Biochemist: Let's start with the target, PurS, a small bacterial subunit of the enzyme phosphoribosylformylglycinamidine synthase, which works in purine biosynthesis.
Target sequence: MIFRVYVNFKDGILDPEAEAIKQTIANMGLKSVKNLVKGKFFDIEIEDKKNHLSEIEKISKDLLANPIIENFKIVKK
The binder is a 92-residue minibinder, and its unedited form is our first reference.
Starting binder sequence: SISEAIEALSEEAKSLVEEVAKEVGEDHPVIKELLEIFKTKSPKEALEEVENKVAEIFLSPEFKELPPAIQLLAASLNEVGLMYRILRLANQ

Computed backbone of the complex, before any changes:
Amino acid sequence: MIFRVYVNFKDGILDPEAEAIKQTIANMGLKSVKNLVKGKFFDIEIEDKKNHLSEIEKISKDLLANPIIENFKIVKK
Amino acid sequence: SISEAIEALSEEAKSLVEEVAKEVGEDHPVIKELLEIFKTKSPKEALEEVENKVAEIFLSPEFKELPPAIQLLAASLNEVGLMYRILRLANQ
Repeated sequence: MIFRVYVNFKDGILDPEAEAIKQTIANMGLKSVKNLVKGKFFDIEIEDKKNHLSEIEKISKDLLANPIIENFKIVKK
Repeated sequence: SISEAIEALSEEAKSLVEEVAKEVGEDHPVIKELLEIFKTKSPKEALEEVENKVAEIFLSPEFKELPPAIQLLAASLNEVGLMYRILRLANQ
């Protein structure tokens, strides 16, 4: 089975790359964009087991996200 | 080796700070603090302290007013933190 883990900056944390992209879009002359949010995701294929969600949570918490400034969301695919 | 990879990663992180220092000046308080870490710590200790310092920078009330080069440096160093966690966990 495959889980998708989204990793994003927490609410209230400025994402410098998203801000730079927004400015670049405006400089291209594209003025209709009101907001832009950037993130990353990991698709993790794992064996079908009863405790697979706890393993994905551990990977997300301990490795994929900086827990002070980022959050993660796990979605079953 | 894992140890050599940690040394290389620490040197890469230091180079990122030095490049921004050329743009905004070595006297900028954030740049001075980051450079001091690499001056006084072993490669592994420097990476651990940089990860903590990056979180402090992002959470600082003044972050949104820092030069864009320093804001982008903080984002780059946050990605270095992921690479360090990879190497640290591989070394267990």
How does it sit on the target?

Structural biologist: Mostly through two helices and the loop between them. On the binder's third helix, Ala55 touches the target's Ile68, Phe58 nestles against the target's Phe9, Ile13, Pro16 and Ile69, and Leu59 also meets Ile69. In the loop, Phe63 covers the target's Leu14 and Pro16, with Lys64 lying along Leu14. On the fourth helix, Gln71, Leu72 and Ala75 contact the target's Pro16, and Leu72 reaches Glu17 too. Further along, Asn78 hydrogen-bonds to the target's Asn66 and Glu70, while Glu79 forms a salt bridge with Lys40 but sits near Glu70, which has the same charge. Finally, Leu82 and Leu89 pack against the target's Leu63, and Arg85 hydrogen-bonds to that residue's backbone. Bear in mind that everything we discuss, structures and binding effects alike, is computed; none of it has been measured in a laboratory.

Biochemist: I'm planning to introduce K64V + L72P. In the reference, Lys64 lies along the target's Leu14, and Leu72 packs on the target's Pro16 and Glu17. What happens to binding?

Structural biologist: Predicted binding decreases, and by a large margin, so the reference stays as it is. The model doesn't settle on a placement for either new side chain, so there are no new contacts to read. One likely factor is that proline disrupts a helix when placed within it, but with two edits together I can't assign the blame.

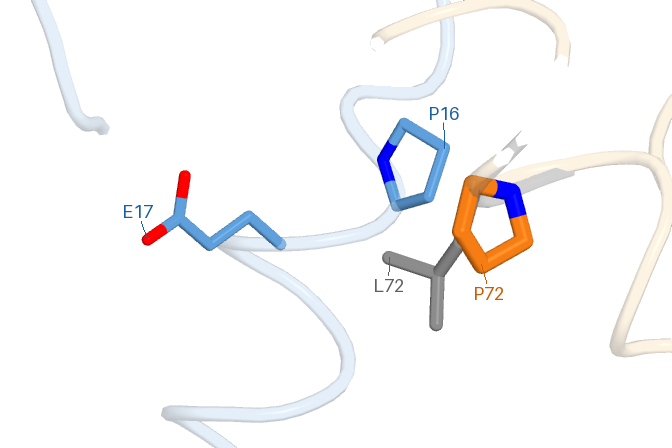
Close-up of L72P, with the old side chain in gray, the new one in orange and the target's Pro16 and Glu17 in blue. Dashes in these pictures mark polar contacts in a single prediction; the text goes by what most predictions agree on, which may be fewer bonds.

Biochemist: What verdict would you give L82F + R85M for binding the target? Leu82 packs on the target's Leu63, and Arg85 hydrogen-bonds to the backbone of that same leucine.

Structural biologist: Unfavourable; predicted binding goes down steeply, and the reference is unchanged. Phe82 does gain ground, touching the target's Phe42, Leu63 and Leu64. Met85 packs on Leu63 but no longer hydrogen-bonds to its backbone, and binder Leu59 loses its contact with the target's Ile69. The missing hydrogen bond may be the costly part, though this mutant can't separate the two edits.

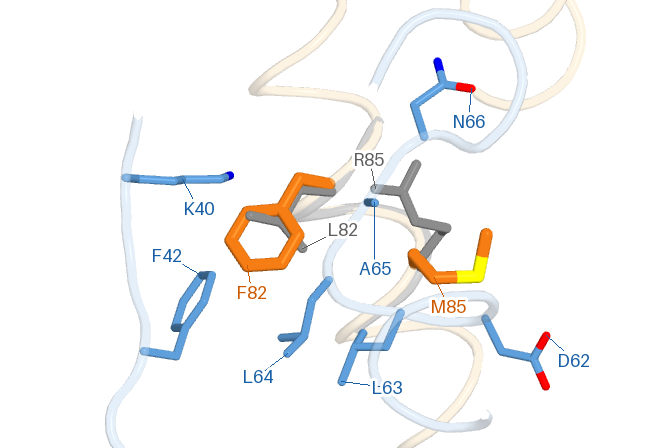
Close-up of L82F and R85M, with the target's Lys40, Phe42, Asp62, Leu63, Leu64, Ala65 and Asn66.

Biochemist: True or false: L72P on its own would boost the binder's affinity for the target. Lys64 stays put this time, and the leucine being replaced is the one resting on the target's Pro16 and Glu17.

Structural biologist: False; predicted affinity falls a long way, and we keep the reference. Again the model gives no dependable position for Pro72. This mutant does isolate the proline, which is enough by itself for a large loss, probably because it suits the middle of a helix badly. What K64V does alone remains unknown.

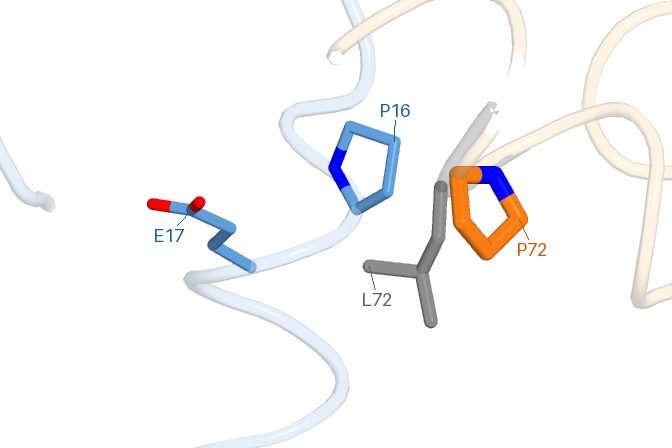
Close-up of L72P as a single edit, beside the target's Pro16 and Glu17.

Biochemist: F63W: keep or toss, binding-wise? Phe63 sits in the loop and covers the target's Leu14 and Pro16.

Structural biologist: Toss; the predictions have binding worsening greatly, and the reference stands. Trp63 has no reliable placement, so I can't say which contacts survive. Tryptophan is also aromatic but larger, so perhaps this pocket has no room for the extra bulk.

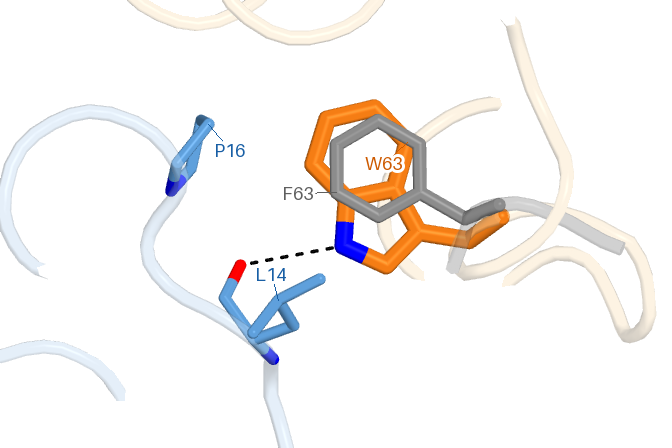
Close-up of F63W, next to the target's Leu14 and Pro16.

Biochemist: Sort L82Y into one of three bins: stronger binder, weaker binder, or no change. Leu82 is the fourth-helix residue against the target's Leu63.

Structural biologist: No change, as far as the model can tell, so the edit isn't carried forward. Tyr82 trades Leu63 for the target's Phe42 and Leu64, and binder Arg85 picks up a hydrogen bond to the backbone of the target's Ala65. The likely reading is that one greasy contact has been exchanged for others of similar worth.

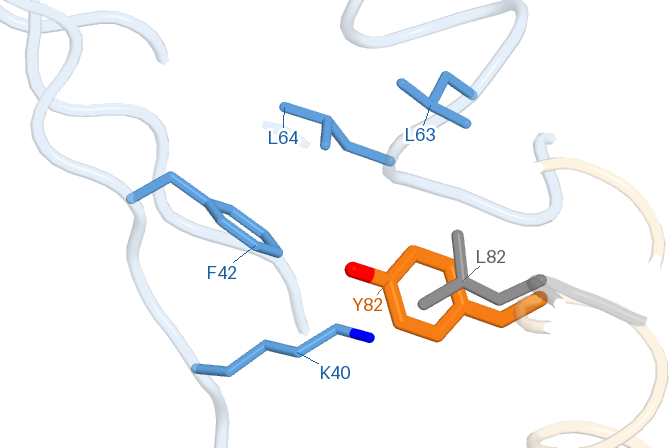
Close-up of L82Y, with the target's Lys40, Phe42, Leu63 and Leu64.

Biochemist: Next I'm planning to introduce R85L alone. That removes the side chain that hydrogen-bonds to the backbone of the target's Leu63. What happens to binding?

Structural biologist: It decreases sharply in the predictions, and the reference keeps its arginine. The model can't place Leu85 with any certainty. Leucine has no polar group to replace arginine's hydrogen bond, which is the probable reason for the drop.

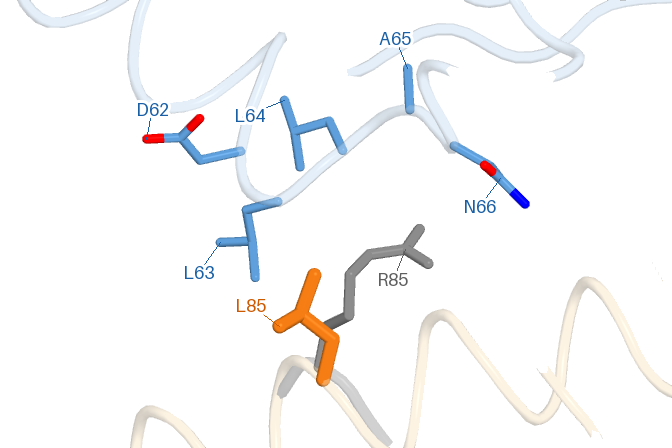
Close-up of R85L, with the target's Asp62, Leu63, Leu64, Ala65 and Asn66.

Biochemist: What verdict would you give N78Y? Asn78 hydrogen-bonds to two target residues, Asn66 and Glu70.

Structural biologist: Unfavourable; predicted binding goes down by a wide margin, so the asparagine remains in the reference. No trustworthy position emerges for Tyr78. Presumably the much bulkier tyrosine can't take the place of a compact amide that serves two partners.

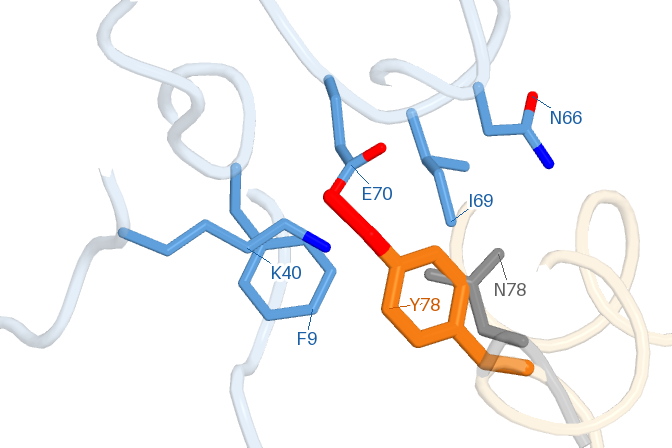
Close-up of N78Y, with the target's Phe9, Lys40, Asn66, Ile69 and Glu70.

Biochemist: True or false: R85I + L89Y would boost affinity for the target. Arg85 has its hydrogen bond to the backbone of the target's Leu63, and Leu89 packs on that same residue.

Structural biologist: False; affinity is predicted to drop heavily, and neither edit is adopted. Both new side chains are left without a clear position. Isoleucine, like leucine, can't supply the hydrogen bond, which would fit the result, but L89Y came along too and its share is unknown.

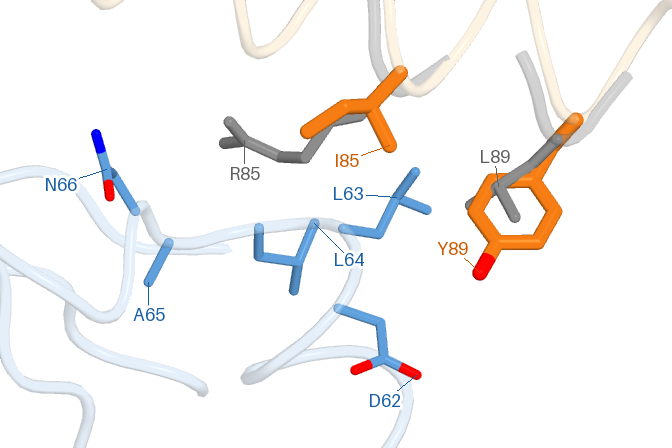
Close-up of R85I and L89Y, with the target's Asp62, Leu63, Leu64, Ala65 and Asn66.

Biochemist: L82W: keep or toss? This is again the leucine that packs on the target's Leu63, now swapped for the largest aromatic.

Structural biologist: Toss; binding is expected to worsen, though less drastically than in many of the other mutants, and the reference is unchanged. Trp82 packs on the target's Phe42 and hydrogen-bonds to the backbone of Leu63. Binder Ile86 now packs on Leu63 as well, and binder Glu79 is no longer crowded by the target's Glu70. On paper those are gains, so the contacts don't explain the loss; tryptophan may simply be too big here, where tyrosine was tolerated.

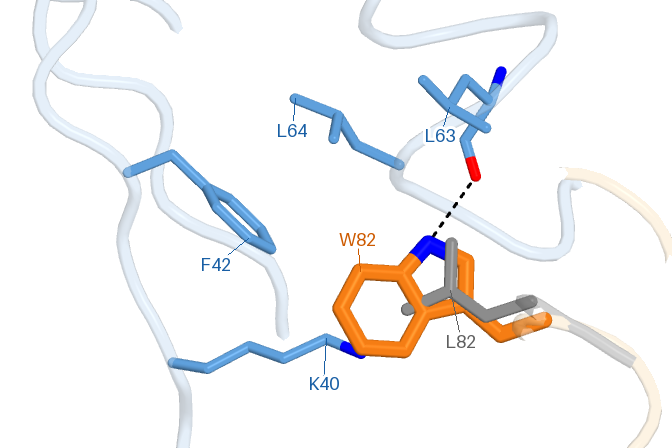
Close-up of L82W, with the target's Lys40, Phe42, Leu63 and Leu64.

Biochemist: Sort R85D into a bin: stronger, weaker, or no change. It puts an acid where Arg85 hydrogen-bonds to the backbone of the target's Leu63.

Structural biologist: Weaker binder, by a large predicted margin, and Arg85 stays in the reference. Asp85 has no settled position in the model. It is polar, but a short, negatively charged side chain is probably a poor stand-in for a long, positively charged one.

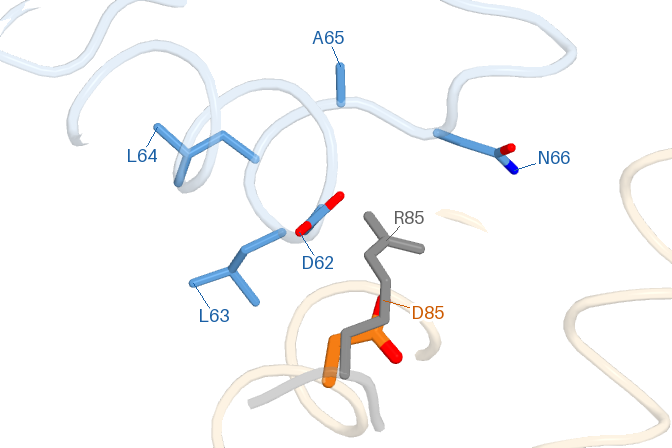
Close-up of R85D, with the target's Asp62, Leu63, Leu64, Ala65 and Asn66.

Biochemist: Over to the third helix, where I'm planning to introduce L59F. Leu59 packs on the target's Ile69. What happens to binding?

Structural biologist: Predicted binding decreases markedly, and the reference holds. The model is unsure where Phe59 goes, so the contacts offer little help. It may be that a broad ring doesn't fit where a leucine did.

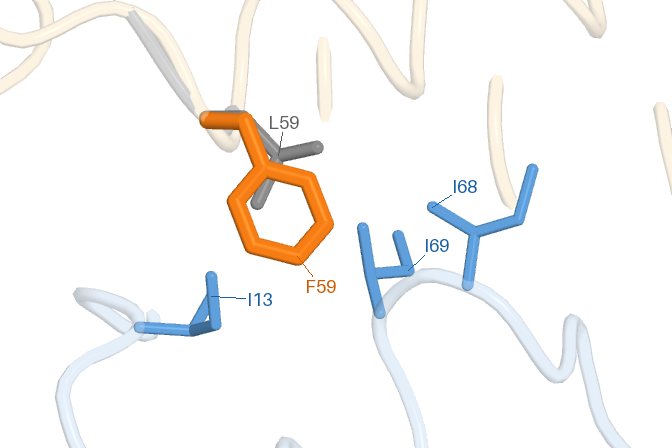
Close-up of L59F, with the target's Ile13, Ile68 and Ile69.

Biochemist: What verdict would you give A75L + E79M? Ala75 packs on the target's Pro16. Glu79 has a salt bridge with the target's Lys40, but also sits close to the like-charged Glu70.

Structural biologist: Unfavourable; predicted binding goes down severely, and neither edit enters the reference. Leu75 reaches the target's Phe9 and Glu17 instead of Pro16, while Met79 makes no lasting contact with the target. Losing the salt bridge to Lys40 could well matter more than escaping Glu70, but the pair can't be untangled.

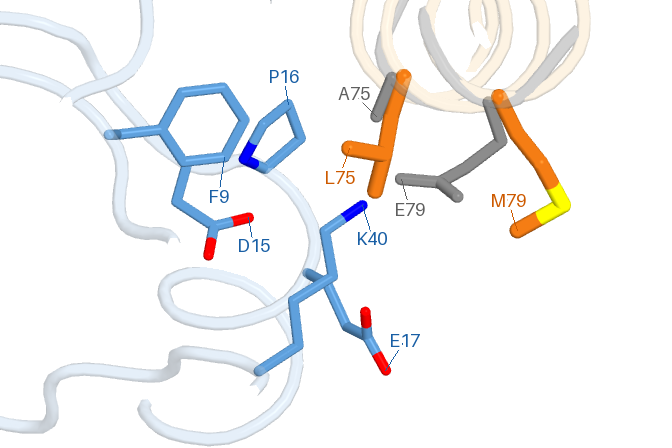
Close-up of A75L and E79M, with the target's Phe9, Asp15, Pro16, Glu17 and Lys40.

Biochemist: True or false: I86W would boost affinity. Ile86 only grazes the target's Leu63 in the reference.

Structural biologist: False; the computed affinity goes down by a lot, and Ile86 stays. Trp86 itself packs on Leu63 and hydrogen-bonds to its backbone. Its neighbours shift, however: binder Leu82 leaves Leu63 for the target's Ala65, and binder Arg85 moves its hydrogen bond from the backbone of Leu63 to that of Ala65. The bulky ring is probably displacing contacts that were already working.

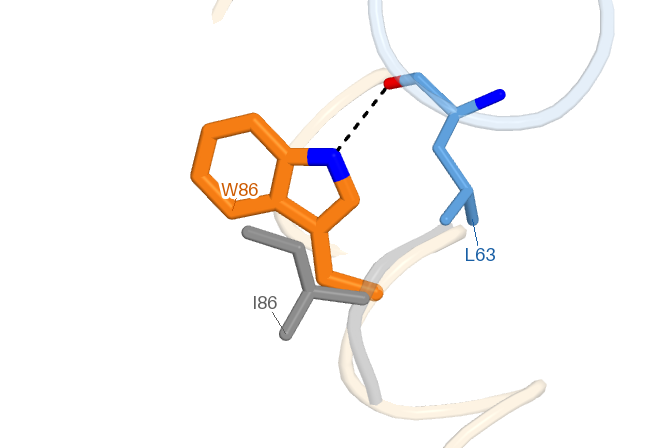
Close-up of I86W, beside the target's Leu63.

Biochemist: F63I + L72E: keep or toss? Phe63 covers the target's Leu14 and Pro16, and Leu72 packs on Pro16 and Glu17.

Structural biologist: Toss; the model has binding worsening dramatically, and the reference is retained. Neither Ile63 nor Glu72 gets a dependable placement. An acid facing the target's Glu17 would likely be repelled, but the loss of the ring at position 63 could contribute too, and nothing here separates them.

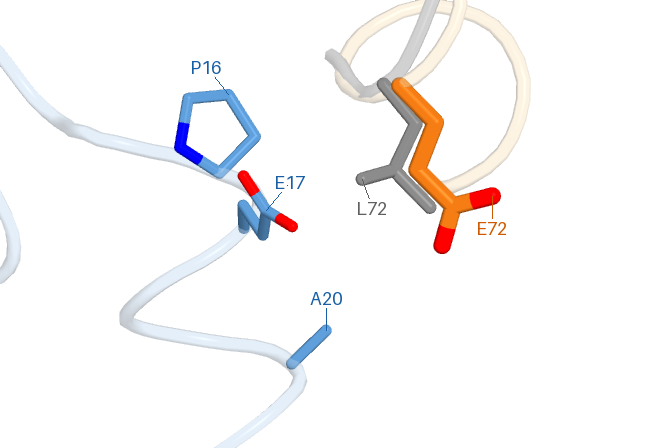
Close-up of L72E, with the target's Pro16, Glu17 and Ala20.

Biochemist: Sort P68V + L72F into a bin. Pro68 has no lasting contact with the target, and Leu72 is the residue on the target's Pro16 and Glu17.

Structural biologist: Stronger binder, according to the predictions, so both edits are carried forward into a new reference. Phe72 holds on to Pro16 and Glu17 and adds the target's Ala20, while Val68 still makes no steady contact. There are losses as well: binder Phe58 and Ala75 let go of Pro16, and binder Leu59 lets go of Ile69. The larger aromatic surface at 72 plausibly outweighs them, but replacing Pro68 may also help, and the two edits weren't tested apart.

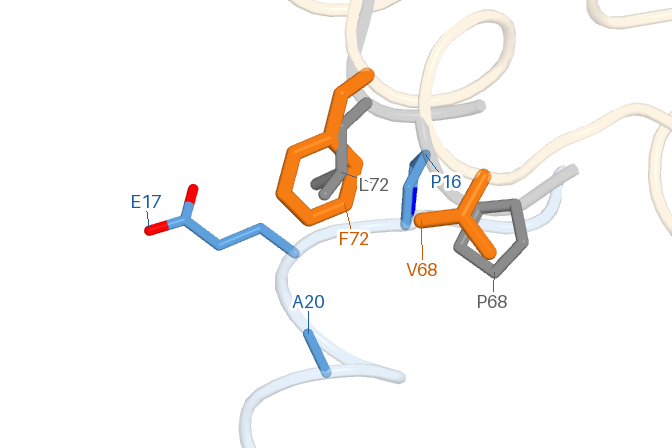
Close-up of L72F and P68V, with the target's Pro16, Glu17 and Ala20.

Biochemist: With Val68 and Phe72 now in the reference, I'm planning to introduce I86A. Ile86 still does little more than brush the target's Leu63. What happens to binding?

Structural biologist: Predicted binding increases, and I86A joins the reference. Ala86 touches Leu63 as lightly as isoleucine did, but binder Leu82 now packs on the target's Leu64. A smaller side chain may leave its neighbours more room, which would fit with tryptophan doing badly at the same position.

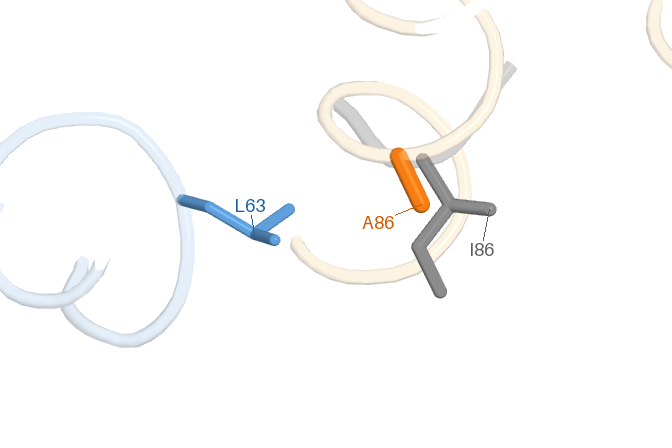
Close-up of I86A, beside the target's Leu63.

Biochemist: What verdict would you give E51F? Glu51 is on the third helix and has no steady contact with the target.

Structural biologist: Unfavourable; predicted binding goes down, and the reference keeps Glu51. Phe51 makes no steady contact with the target either, so the contacts don't explain the result.

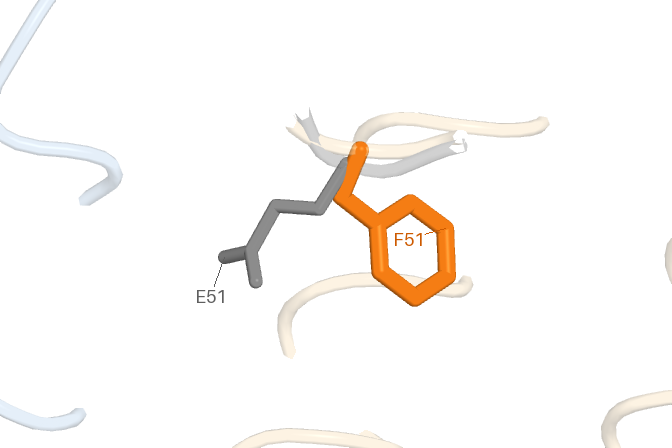
Close-up of E51F, where no target residue is close enough to be drawn.

Biochemist: So which design comes out on top?

Structural biologist: The one carrying P68V + L72F + I86A, which is predicted to bind far better than the starting design.
Final binder sequence: SISEAIEALSEEAKSLVEEVAKEVGEDHPVIKELLEIFKTKSPKEALEEVENKVAEIFLSPEFKELPVAIQFLAASLNEVGLMYRALRLANQ

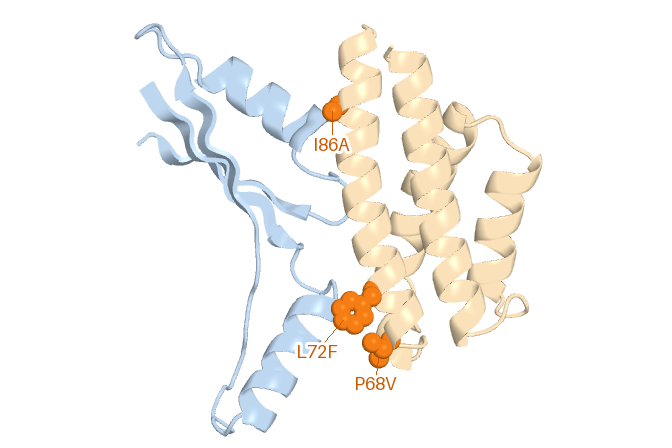
The whole final complex, with the target in pale blue, the binder in pale orange and the side chains that differ from the start shown as orange spheres.

Biochemist: And what does this target want from a binder?

Structural biologist: The predictions favor three patches. The first is the target's greasy surface around Phe9, Ile13, Leu14, Pro16 and Ile69, covered by binder Phe58, Phe63 and Phe72. Position 63 seems to want phenylalanine itself, since tryptophan alone did badly; isoleucine was tried only alongside L72E. Position 72 wants a hydrophobic side chain that suits a helix. Phenylalanine looks best, with the caveat that it arrived with P68V. Proline should be avoided there, and glutamate is doubtful.

The second patch is polar. Asn78 serves the target's Asn66 and Glu70, and tyrosine is a poor replacement. Glu79 pairs with the target's Lys40 and is probably worth keeping, though it was only changed together with Ala75.

The third centres on the target's Leu63. Position 85 wants arginine, which reaches that residue's backbone: leucine and aspartate each failed alone in the predictions, and methionine and isoleucine fared no better in pairs. Position 82 accepts leucine or tyrosine, but not tryptophan. Position 86 should stay small, as alanine is favored over isoleucine and tryptophan is strongly disfavored.

The broader lesson is that a new contact doesn't guarantee a gain. Several mutants touched more of the target and were still predicted to bind worse, so check what the neighbouring residues lose before adding bulk.